The target was a Rieske [2Fe-2S] domain-containing protein from Cyclobacteriaceae, possibly a single domain of it. The site lay in its N-terminal portion, across several strands, a short helix and the adjoining loops.

Target sequence: MKEFQLGNSIAEVVEMLPDFRIKKVRLDNREIAIVRMGEKIYGFDIFCPHRGASLIQANIHSGEIICPLHHYRFELQSGRSRAGDCPDLETFPCRLSEKGLTITLP

The starting design was an 89-residue minibinder: MKKILMILKNKGGVWIGVDDGINEFIYGISEKLEKRFYRELKKFFKKNGLKVKVIKKKKYFVRLETEMTEKQLKDLKEQNKELSKLKAQ

A model of the two together, with the target as the first chain:
């Protein structure tokens, strides 16, 4: 597992990550999606596990991200798919603290 | 087209965010490459004749505004992407 640090405080992370805006973040040789909703930050795979549609412009509603292609829904916290015929969305732990943001990749 | 650059410095390196209105990218660049990052960024601004306005500046954070063509933005993204690949190995 590998950890990445962004910022030195909550205020700096908030400045870099606007509220409710999905950002593409490059970490070593991998790109992931990150969205901040208040002090909760969610990291997830850029591509929907169903057919690879980009989630960068997806809608988020009631704690779920909605794939723009076929409207599959995934829980932001867990990546759990609402549909039995769709794999779960890969997620990546994001921990926001007084020391900034820690992002963990497998 | 107006572009916003956000540079955040911490102990482990420099993070640069680029807002192009459609996609937003954040690149992590190794602390060992911090001086090279700033040198290459200054060279990029000079080579492209870019006028850079400081919107906000704090101890570890700066927000810059500059007008870039889409080609210039693509070039900047590639420059930062290449620097991010050069993490200490």
């Amino acid at each position: 597992m590998k950890e990445f640090q962004l910022g030195n405080s909550i205020a700096e992370v908030v400045e870099m990550l606007p509220d409710f805006r999905i950002k593409k973040v490059r970490l070593d040789n991998r790109e992931i999606a990150i969205v901040r909703m208040g002090e909760k930050i969610y990291g997830f795979d850029i591509f929907c596990p169903h057919r690879g549609a980009s989630l960068i412009q997806a809608n988020i509603h009631s704690g779920e991200i909605i794939c723009p292609l076929h409207h599959y829904r995934f829980e932001l916290q867990s990546g759990r798919s609402r549909a039995g015929d769709c794999p779960d969305l890969e997620t990546f732990p994001c921990r926001l603290s007084e020391k900034g943001l820690t992002i963990t990749l497998p | 087209m107006k572009k916003i650059l956000m540079i955040l410095k911490n102990k482990g390196g420099v993070w640069i965010g680029v807002d192009d209105g459609i996609n937003e990218f954040i690149y992590g660049i190794s602390e060992k490459l911090e001086k090279r990052f700033y040198r290459e960024l200054k060279k990029f601004f000079k080579k492209n004749g870019l006028k850079v306005k400081v919107i906000k500046k704090k101890k570890y954070f700066v927000r810059l505004e500059t007008e870039m063509t889409e080609k210039q933005l693509k070039d900047l993204k590639e420059q930062n992407k290449e620097l991010s690949k050069l993490k200490a190995q």

Nothing here was measured; every structure and every effect on binding is a prediction. Each trial mutated the best binder so far, called the reference, and was compared with it.

## Trial 1: Lys87 to Ser

Lys87 to Ser was a predicted improvement. In the binder's second helix, the lysine had only grazed target Phe4 and Asp28, and the serine made no lasting contact. Binder Ala88 settled against target Asp28 while Ser84 lost its hydrogen bond to target Arg26, so the benefit may have been indirect. Ser87 was kept.

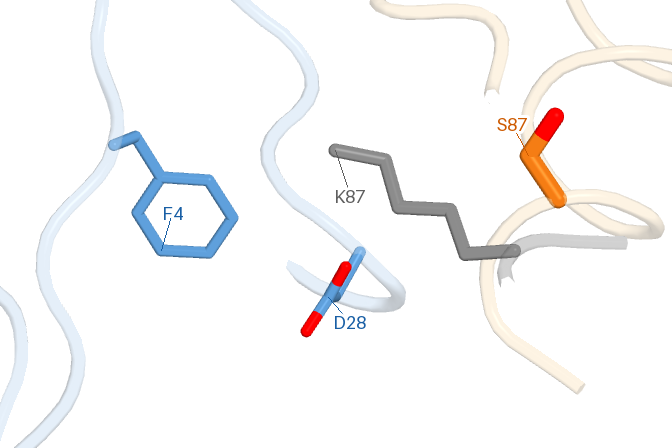
Lys87 to Ser, with the old side chain in gray, the new one in orange, and target Phe4 and Asp28 in blue. Only one of the repeated predictions is pictured each time, with dashes for its possible hydrogen bonds; the text counts only contacts that most of the models share.

## Trial 2: Phe25 to Asp

Phe25 to Asp, placed in the reference, shifted predicted binding strongly for the better. On the binder's third strand, the phenylalanine had rested against target Lys24, whereas the aspartate formed a salt bridge with it. Binder Glu24 also gained contact with target Arg21. An opposite charge probably suited the lysine better than a ring did, and Asp25 was carried forward.

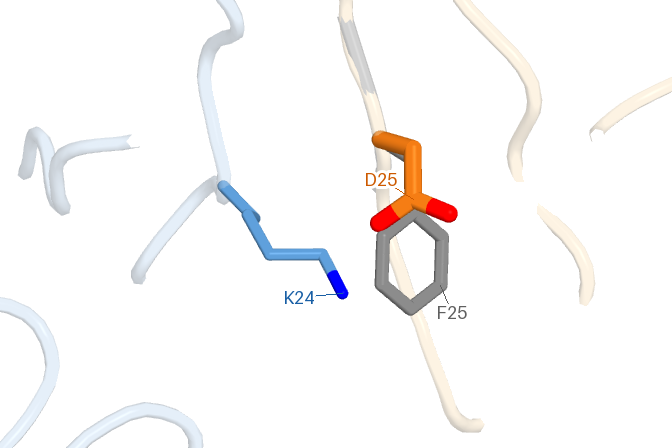
Phe25 to Asp beside target Lys24.

## Trial 3: Ile22 to Glu

With Ile22 changed to Glu, the binder was predicted to bind far worse. This loop residue had brushed target Gln57 as isoleucine and scarcely reached target Arg21 as glutamate. Such marginal contacts did not explain the loss. Ile22 stayed.

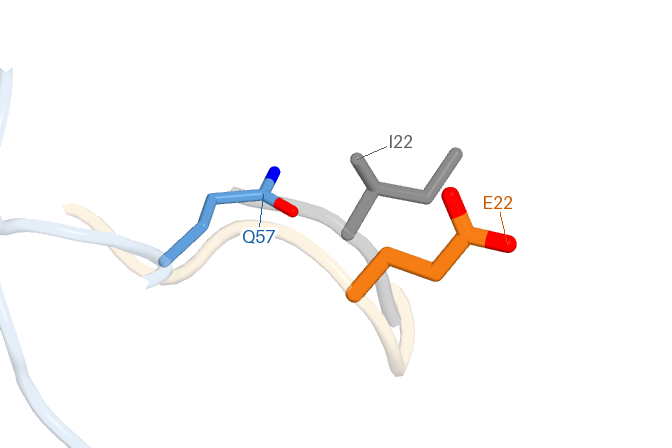
Ile22 to Glu near target Gln57.

## Trial 4: Asn10 to Ser

Compared with the reference, the binder carrying Asn10 to Ser showed a gain in computed affinity. The first-strand asparagine had hydrogen-bonded to the backbone of target Gln5 and Gly7. Serine kept the Gly7 bond and the packing against target Leu6.

Nearby, binder Lys11 and Trp15 gained contacts with target Gln5 and Phe4, respectively, suggesting that the smaller residue let its neighbors sit closer. Farther away, binder Ser84 bonded to the backbone of target Asp28, and Lys85 came off target Arg26. Ser10 was kept.

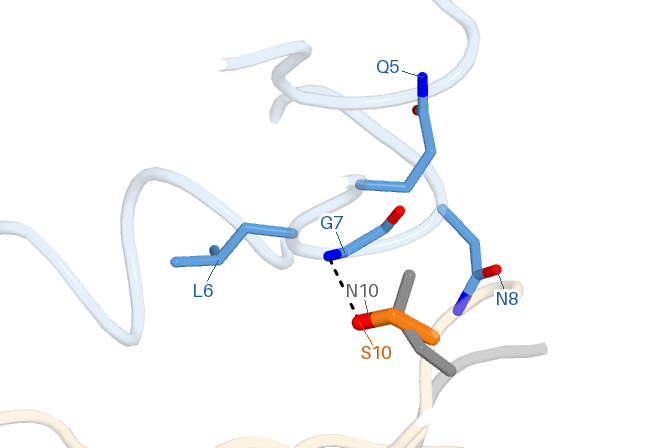
Asn10 to Ser alongside target Gln5, Leu6, Gly7 and Asn8.

## Trial 5: Ser10 to Met

Ser10 to Met was a large predicted impairment. Serine had fitted against target Leu6 and Gly7, but the methionine variant could not be placed on the target with confidence. A long side chain without the hydrogen-bond donor of Ser or Asn may have been a poor fit so near the target backbone. Ser10 remained.

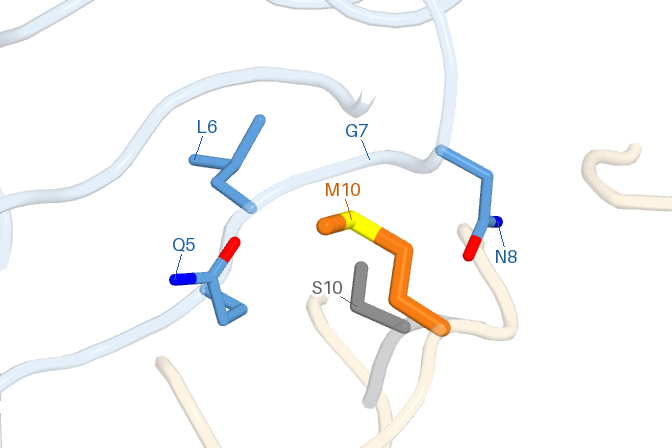
Ser10 to Met, laid onto the reference's pose beside target Gln5 through Asn8.

## Trial 6: Asn23 to Tyr

Putting Asn23 to Tyr into the reference left predicted binding about where it was. This binder loop position traded a faint contact with target Gln57 for one with target Ile56, so the ring apparently found little to hold. Asn23 was retained.

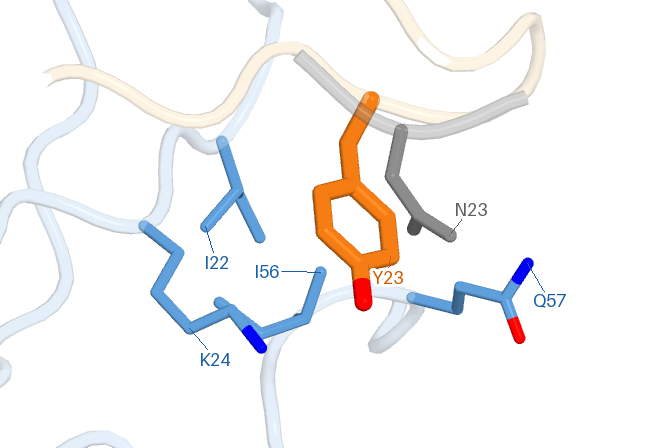
Asn23 to Tyr with target Ile22, Lys24, Ile56 and Gln57.

## Trial 7: Lys85 to Asp

With Lys85 to Asp in place, the binder was expected to bind better. This second-helix lysine had sat near the like charge of target Arg26 in the starting design, and by now only skimmed target Asp28 and Asn29. Aspartate formed a salt bridge with Arg26, and binder Ala88 added contact with Asn29. Charge pairing was the likely benefit, and Asp85 joined the reference.

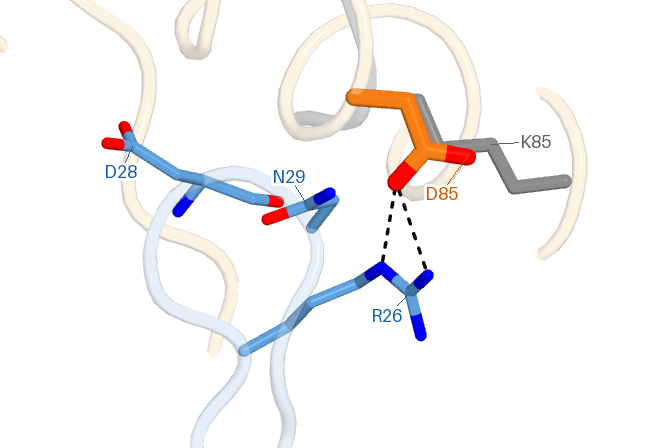
Lys85 to Asp with target Arg26, Asp28 and Asn29.

## Trial 8: Glu24 to Met and Phe61 to Tyr

The binder carrying both Glu24 to Met and Phe61 to Tyr showed essentially no change in predicted affinity. On the third strand, Met24 gave up the salt bridge to target Lys23, but still lay against that residue, reached target Pro18 and kept the backbone hydrogen bond with target Lys24. On the fifth strand, Tyr61 held target Glu15 but lost Met16. New packing may have offset the losses. Neither mutation was kept.

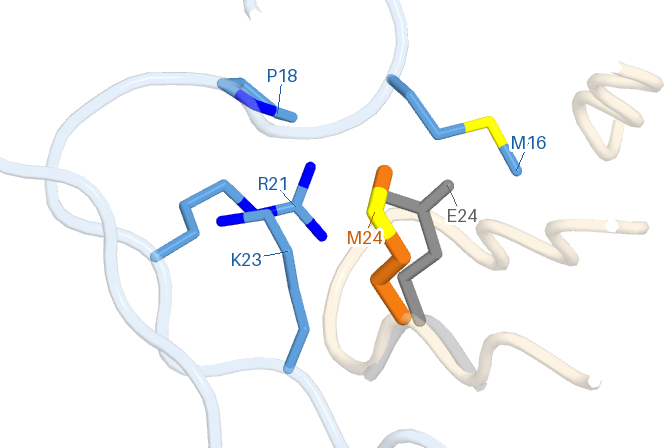
Glu24 to Met with target Met16, Pro18, Arg21 and Lys23.

## Trial 9: Asn23 to Leu and Arg63 to Val

Asn23 to Leu together with Arg63 to Val was a predicted impairment. Leu23 exchanged a hydrogen bond that the asparagine now made to target Gln57 for packing against target Ile56. On the fifth strand, Arg63 had held target Glu15 by a salt bridge and a hydrogen bond to its backbone, and valine could make neither. That loss seemed the likelier cause, although neither mutation was tried alone. Both were dropped.

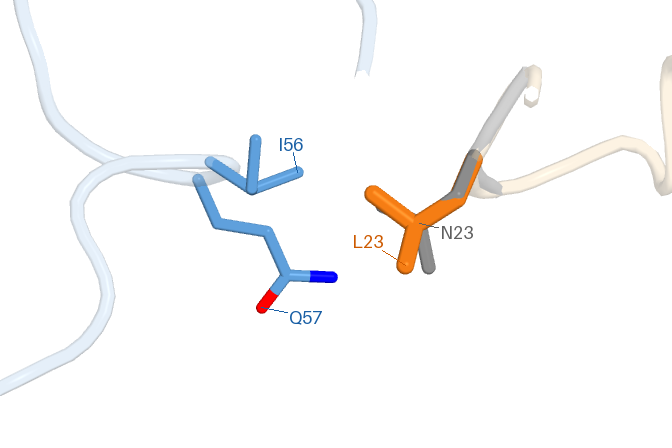
Asn23 to Leu near target Ile56 and Gln57.

## Trial 10: Leu8 to Tyr

Leu8 to Tyr shifted modelled binding sharply for the worse. The first-strand leucine had nestled among target Leu6, Gly7, Glu12 and Met16. Tyrosine kept the last two and hydrogen-bonded to the Met16 backbone, but lost Leu6 and Gly7. Binder Glu24 and Arg63 also lost their bonds to the target backbone, suggesting that the bulky ring disturbed the wider fit. Leu8 stayed.

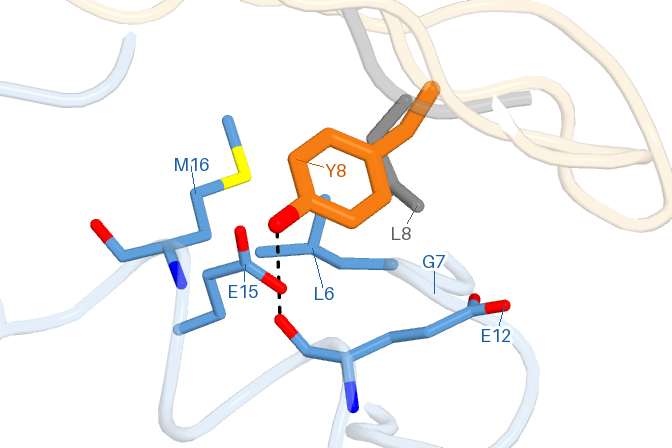
Leu8 to Tyr among target Leu6, Gly7, Glu12, Glu15 and Met16.

## Trial 11: Ala88 to Ser

With Ala88 changed to Ser, the binder was predicted to bind about the same. Near the end of the second helix, alanine had touched target Asp28 and Asn29, while serine touched only Asp28. The hydroxyl was apparently small enough to be tolerated but added nothing, and Ala88 remained.

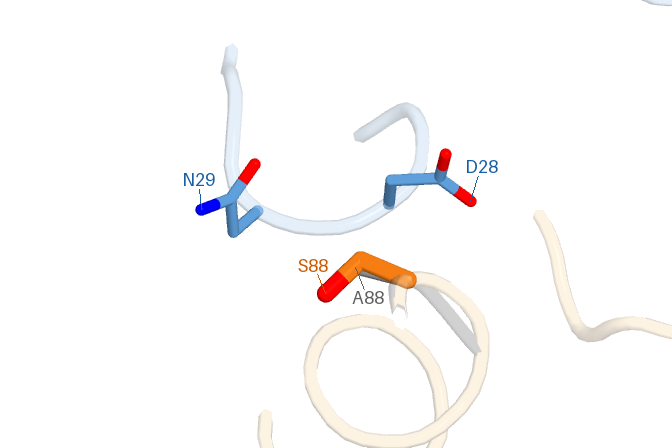
Ala88 to Ser beside target Asp28 and Asn29.

## Trial 12: Trp15 to Phe

Against the reference, Trp15 to Phe produced no appreciable change in computed affinity. The second-strand tryptophan had covered target Phe4, Gln5, Leu6 and Leu27 and hydrogen-bonded to the Gln5 backbone. Phenylalanine lost that bond and the Phe4 contact but kept the rest, so a smaller ring seemed sufficient. It was not adopted.

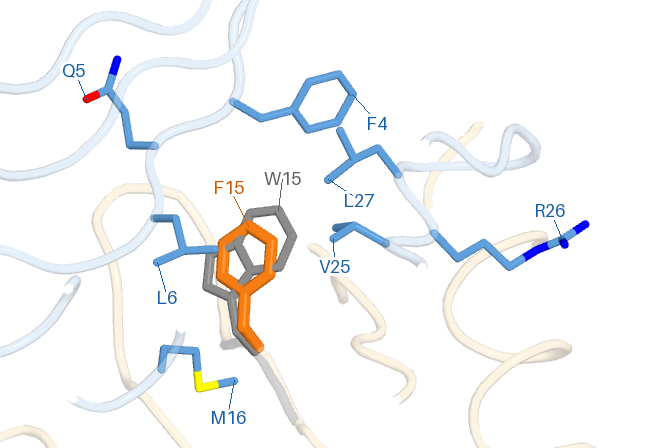
Trp15 to Phe with target residues including Phe4, Gln5, Leu6 and Leu27.

## Trial 13: Phe61 to Tyr

Phe61 to Tyr alone was a predicted wash. As in trial 8, the ring stayed on target Glu15 and lost target Met16, which suggested that its Met16 contact mattered little. It also made it unlikely that two large effects had cancelled in that earlier pair. Phe61 was retained.

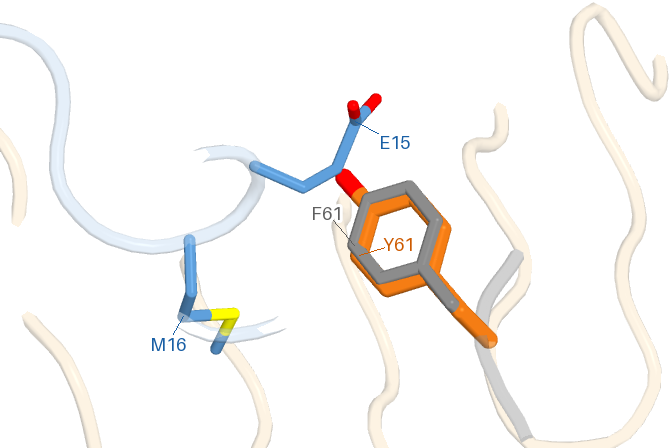
Phe61 to Tyr beside target Glu15 and Met16.

## Trial 14: Leu8 to Phe

Leu8 to Phe, introduced into the reference, weakened predicted binding greatly. The ring lay against target Glu12, Glu15 and Met16 but lost Leu6 and Gly7. Once again, binder Lys11 left target Gln5, and Arg63 lost its bond to the target backbone. Since both Phe and Tyr fared badly, ring size or shape was a likelier problem than the hydroxyl. Leu8 stayed.

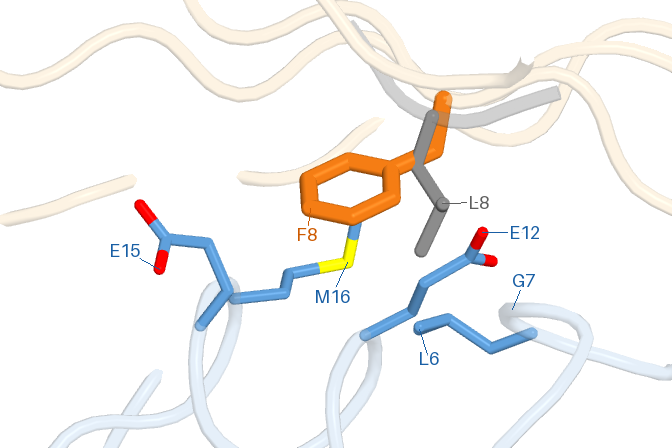
Leu8 to Phe among target Leu6, Gly7, Glu12, Glu15 and Met16.

## Trial 15: Lys3 to Ile and Trp15 to Tyr

With Lys3 to Ile and Trp15 to Tyr in place, the binder was expected to bind better. Position 3, on the first strand, had no stable target contact before or after. Tyr15 lost target Phe4 but preserved the packing against target Gln5, Leu6 and Leu27 and, unlike phenylalanine, the hydrogen bond to the Gln5 backbone.

A compact ring that could still donate a hydrogen bond may have helped, as may isoleucine's preference for strands. The two effects were not separated, and both mutations were carried forward.

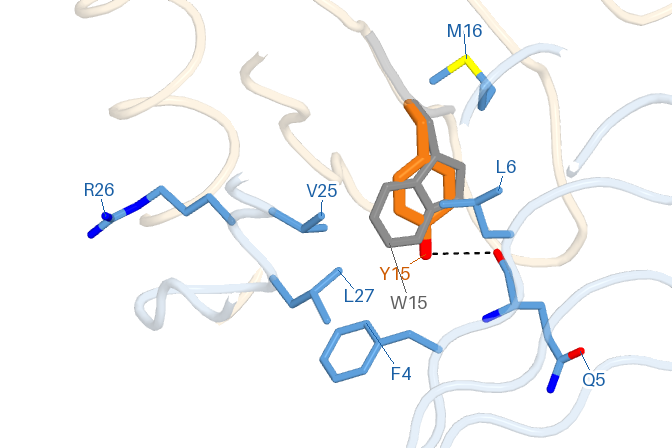
Trp15 to Tyr with target residues including Phe4, Gln5, Leu6 and Leu27.

## Trial 16: Ala88 to Lys

Relative to the reference, the binder carrying Ala88 to Lys showed a large loss of predicted affinity. Alanine had sat against target Asp28 and Asn29, whereas the lysine variant had no reliable bound arrangement. Given that serine was tolerated, lysine may have been too long here despite the nearby negative charge. Ala88 remained.

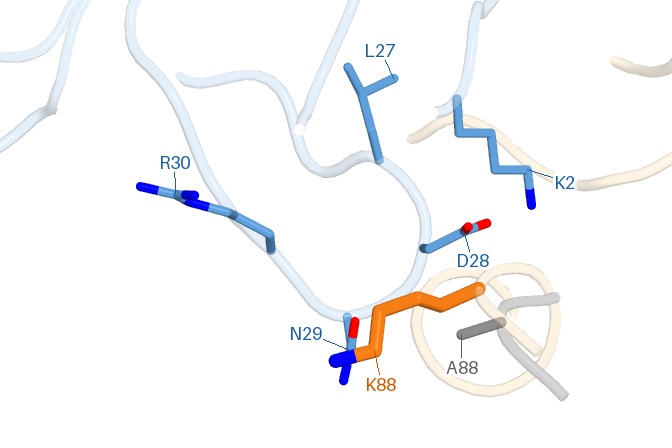
Ala88 to Lys, laid onto the reference's pose near target Lys2 and Leu27 through Arg30.

## Trial 17: Glu24 to Leu and Lys56 to Arg

Glu24 to Leu combined with Lys56 to Arg was a severe predicted impairment. Leu24 touched target Pro18 and Lys23, but lost the salt bridges to target Arg21 and Lys23 and the backbone hydrogen bond with target Lys24. On the fourth strand, Arg56 kept the salt bridge to target Glu15 without lysine's packing. Binder Tyr15 also lost its bond to target Gln5. Disturbed strand pairing may have contributed, though neither mutation could be blamed alone. Both were dropped.

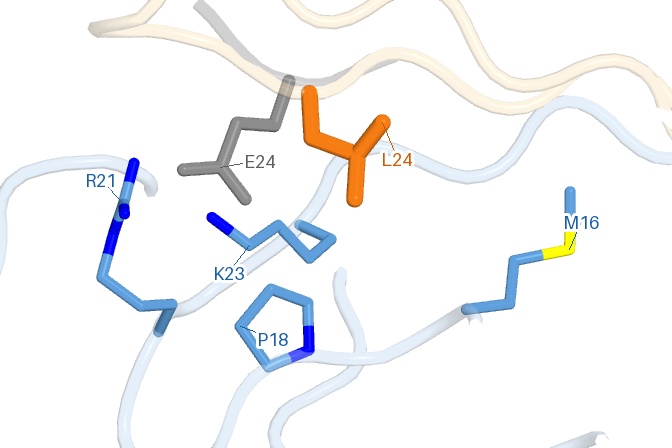
Glu24 to Leu with target Met16, Pro18, Arg21 and Lys23.

## Trial 18: Glu24 to Phe

Glu24 to Phe left modelled binding roughly unchanged. The salt bridges disappeared, but the ring lay across target Pro18, Arg21 and Lys23, and the backbone bond with target Lys24 survived. Binder Asn23 gained a hydrogen bond to target Gln57, and Asp25 gained contact with Lys24. These additions plausibly made up for the missing charge. Glu24 was retained.

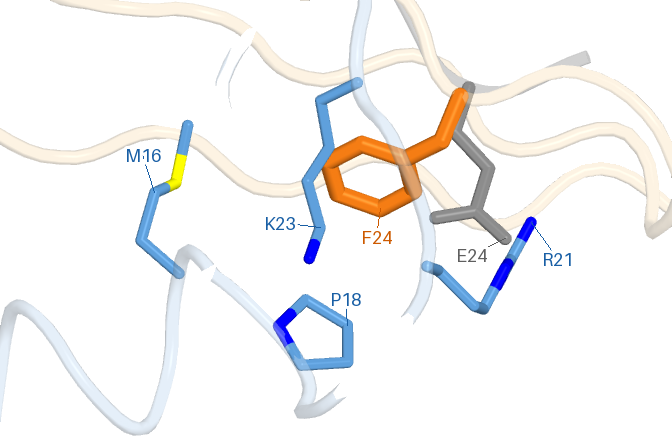
Glu24 to Phe with target Met16, Pro18, Arg21 and Lys23.

## Trial 19: Glu24 to Gln

With Glu24 changed to Gln, the binder was predicted to bind about equally well. Glutamine kept the packing against target Arg21 and Lys23 and the backbone bond with target Lys24, replacing the salt bridges with a hydrogen bond to Lys23. The charge again appeared dispensable when strand pairing held. The reference was unchanged.

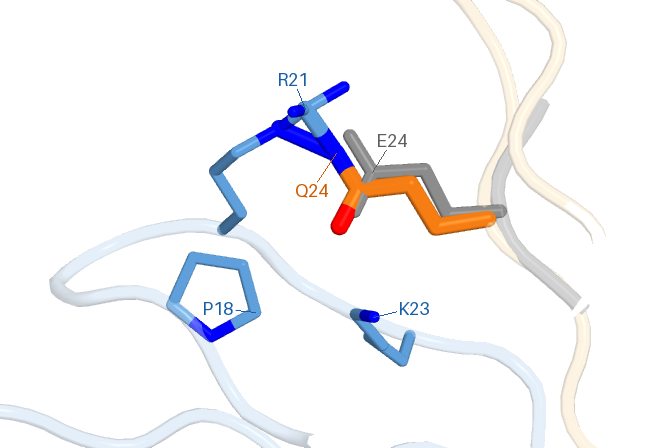
Glu24 to Gln with target Pro18, Arg21 and Lys23.

## The final design and what the target wants

The best design overall came from trial 15 and was predicted to bind far better than the start. It carried Lys3 to Ile, Asn10 to Ser, Trp15 to Tyr, Phe25 to Asp, Lys85 to Asp and Lys87 to Ser.

Final sequence: MKIILMILKSKGGVYIGVDDGINEDIYGISEKLEKRFYRELKKFFKKNGLKVKVIKKKKYFVRLETEMTEKQLKDLKEQNKELSDLSAQ

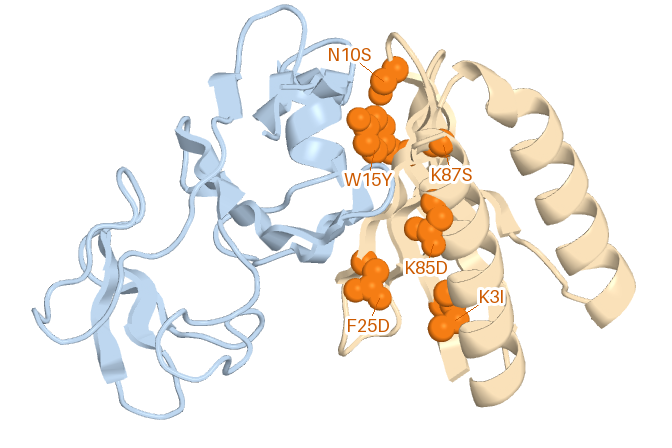
The final complex, with the target in pale blue, the binder in pale orange and the side chains that differ from the start as orange spheres.

The predictions favored a binder that paired its third strand with the target, using the backbone at positions 24, 26 and 28 to hydrogen-bond with target Lys24 and Arg26. Beside that pairing, binder Met6, Leu8 and Ile26 gathered around target Met16, and an aromatic residue at 15 covered target Leu6 and Leu27. Position 24 accepted Glu, Gln, Phe and Met, all of which preserved its backbone bond.

They also favored complementary charges around this core: Asp85 facing target Arg26, and Lys56 and Arg63 facing target Glu15. Asp was much preferred to Phe at binder position 25, although its salt bridge with target Lys24 did not persist in the final model.

Elsewhere, modest side chains did best, with leucine at 8, serine at 10 and 87, and alanine or serine at 88. The predictions argued against aromatic rings at 8, methionine at 10, glutamate at 22 and lysine at 88. Less certainly, because the evidence involved several changes at once, they also argued against removing Arg63 or loosening the strand pairing at 24.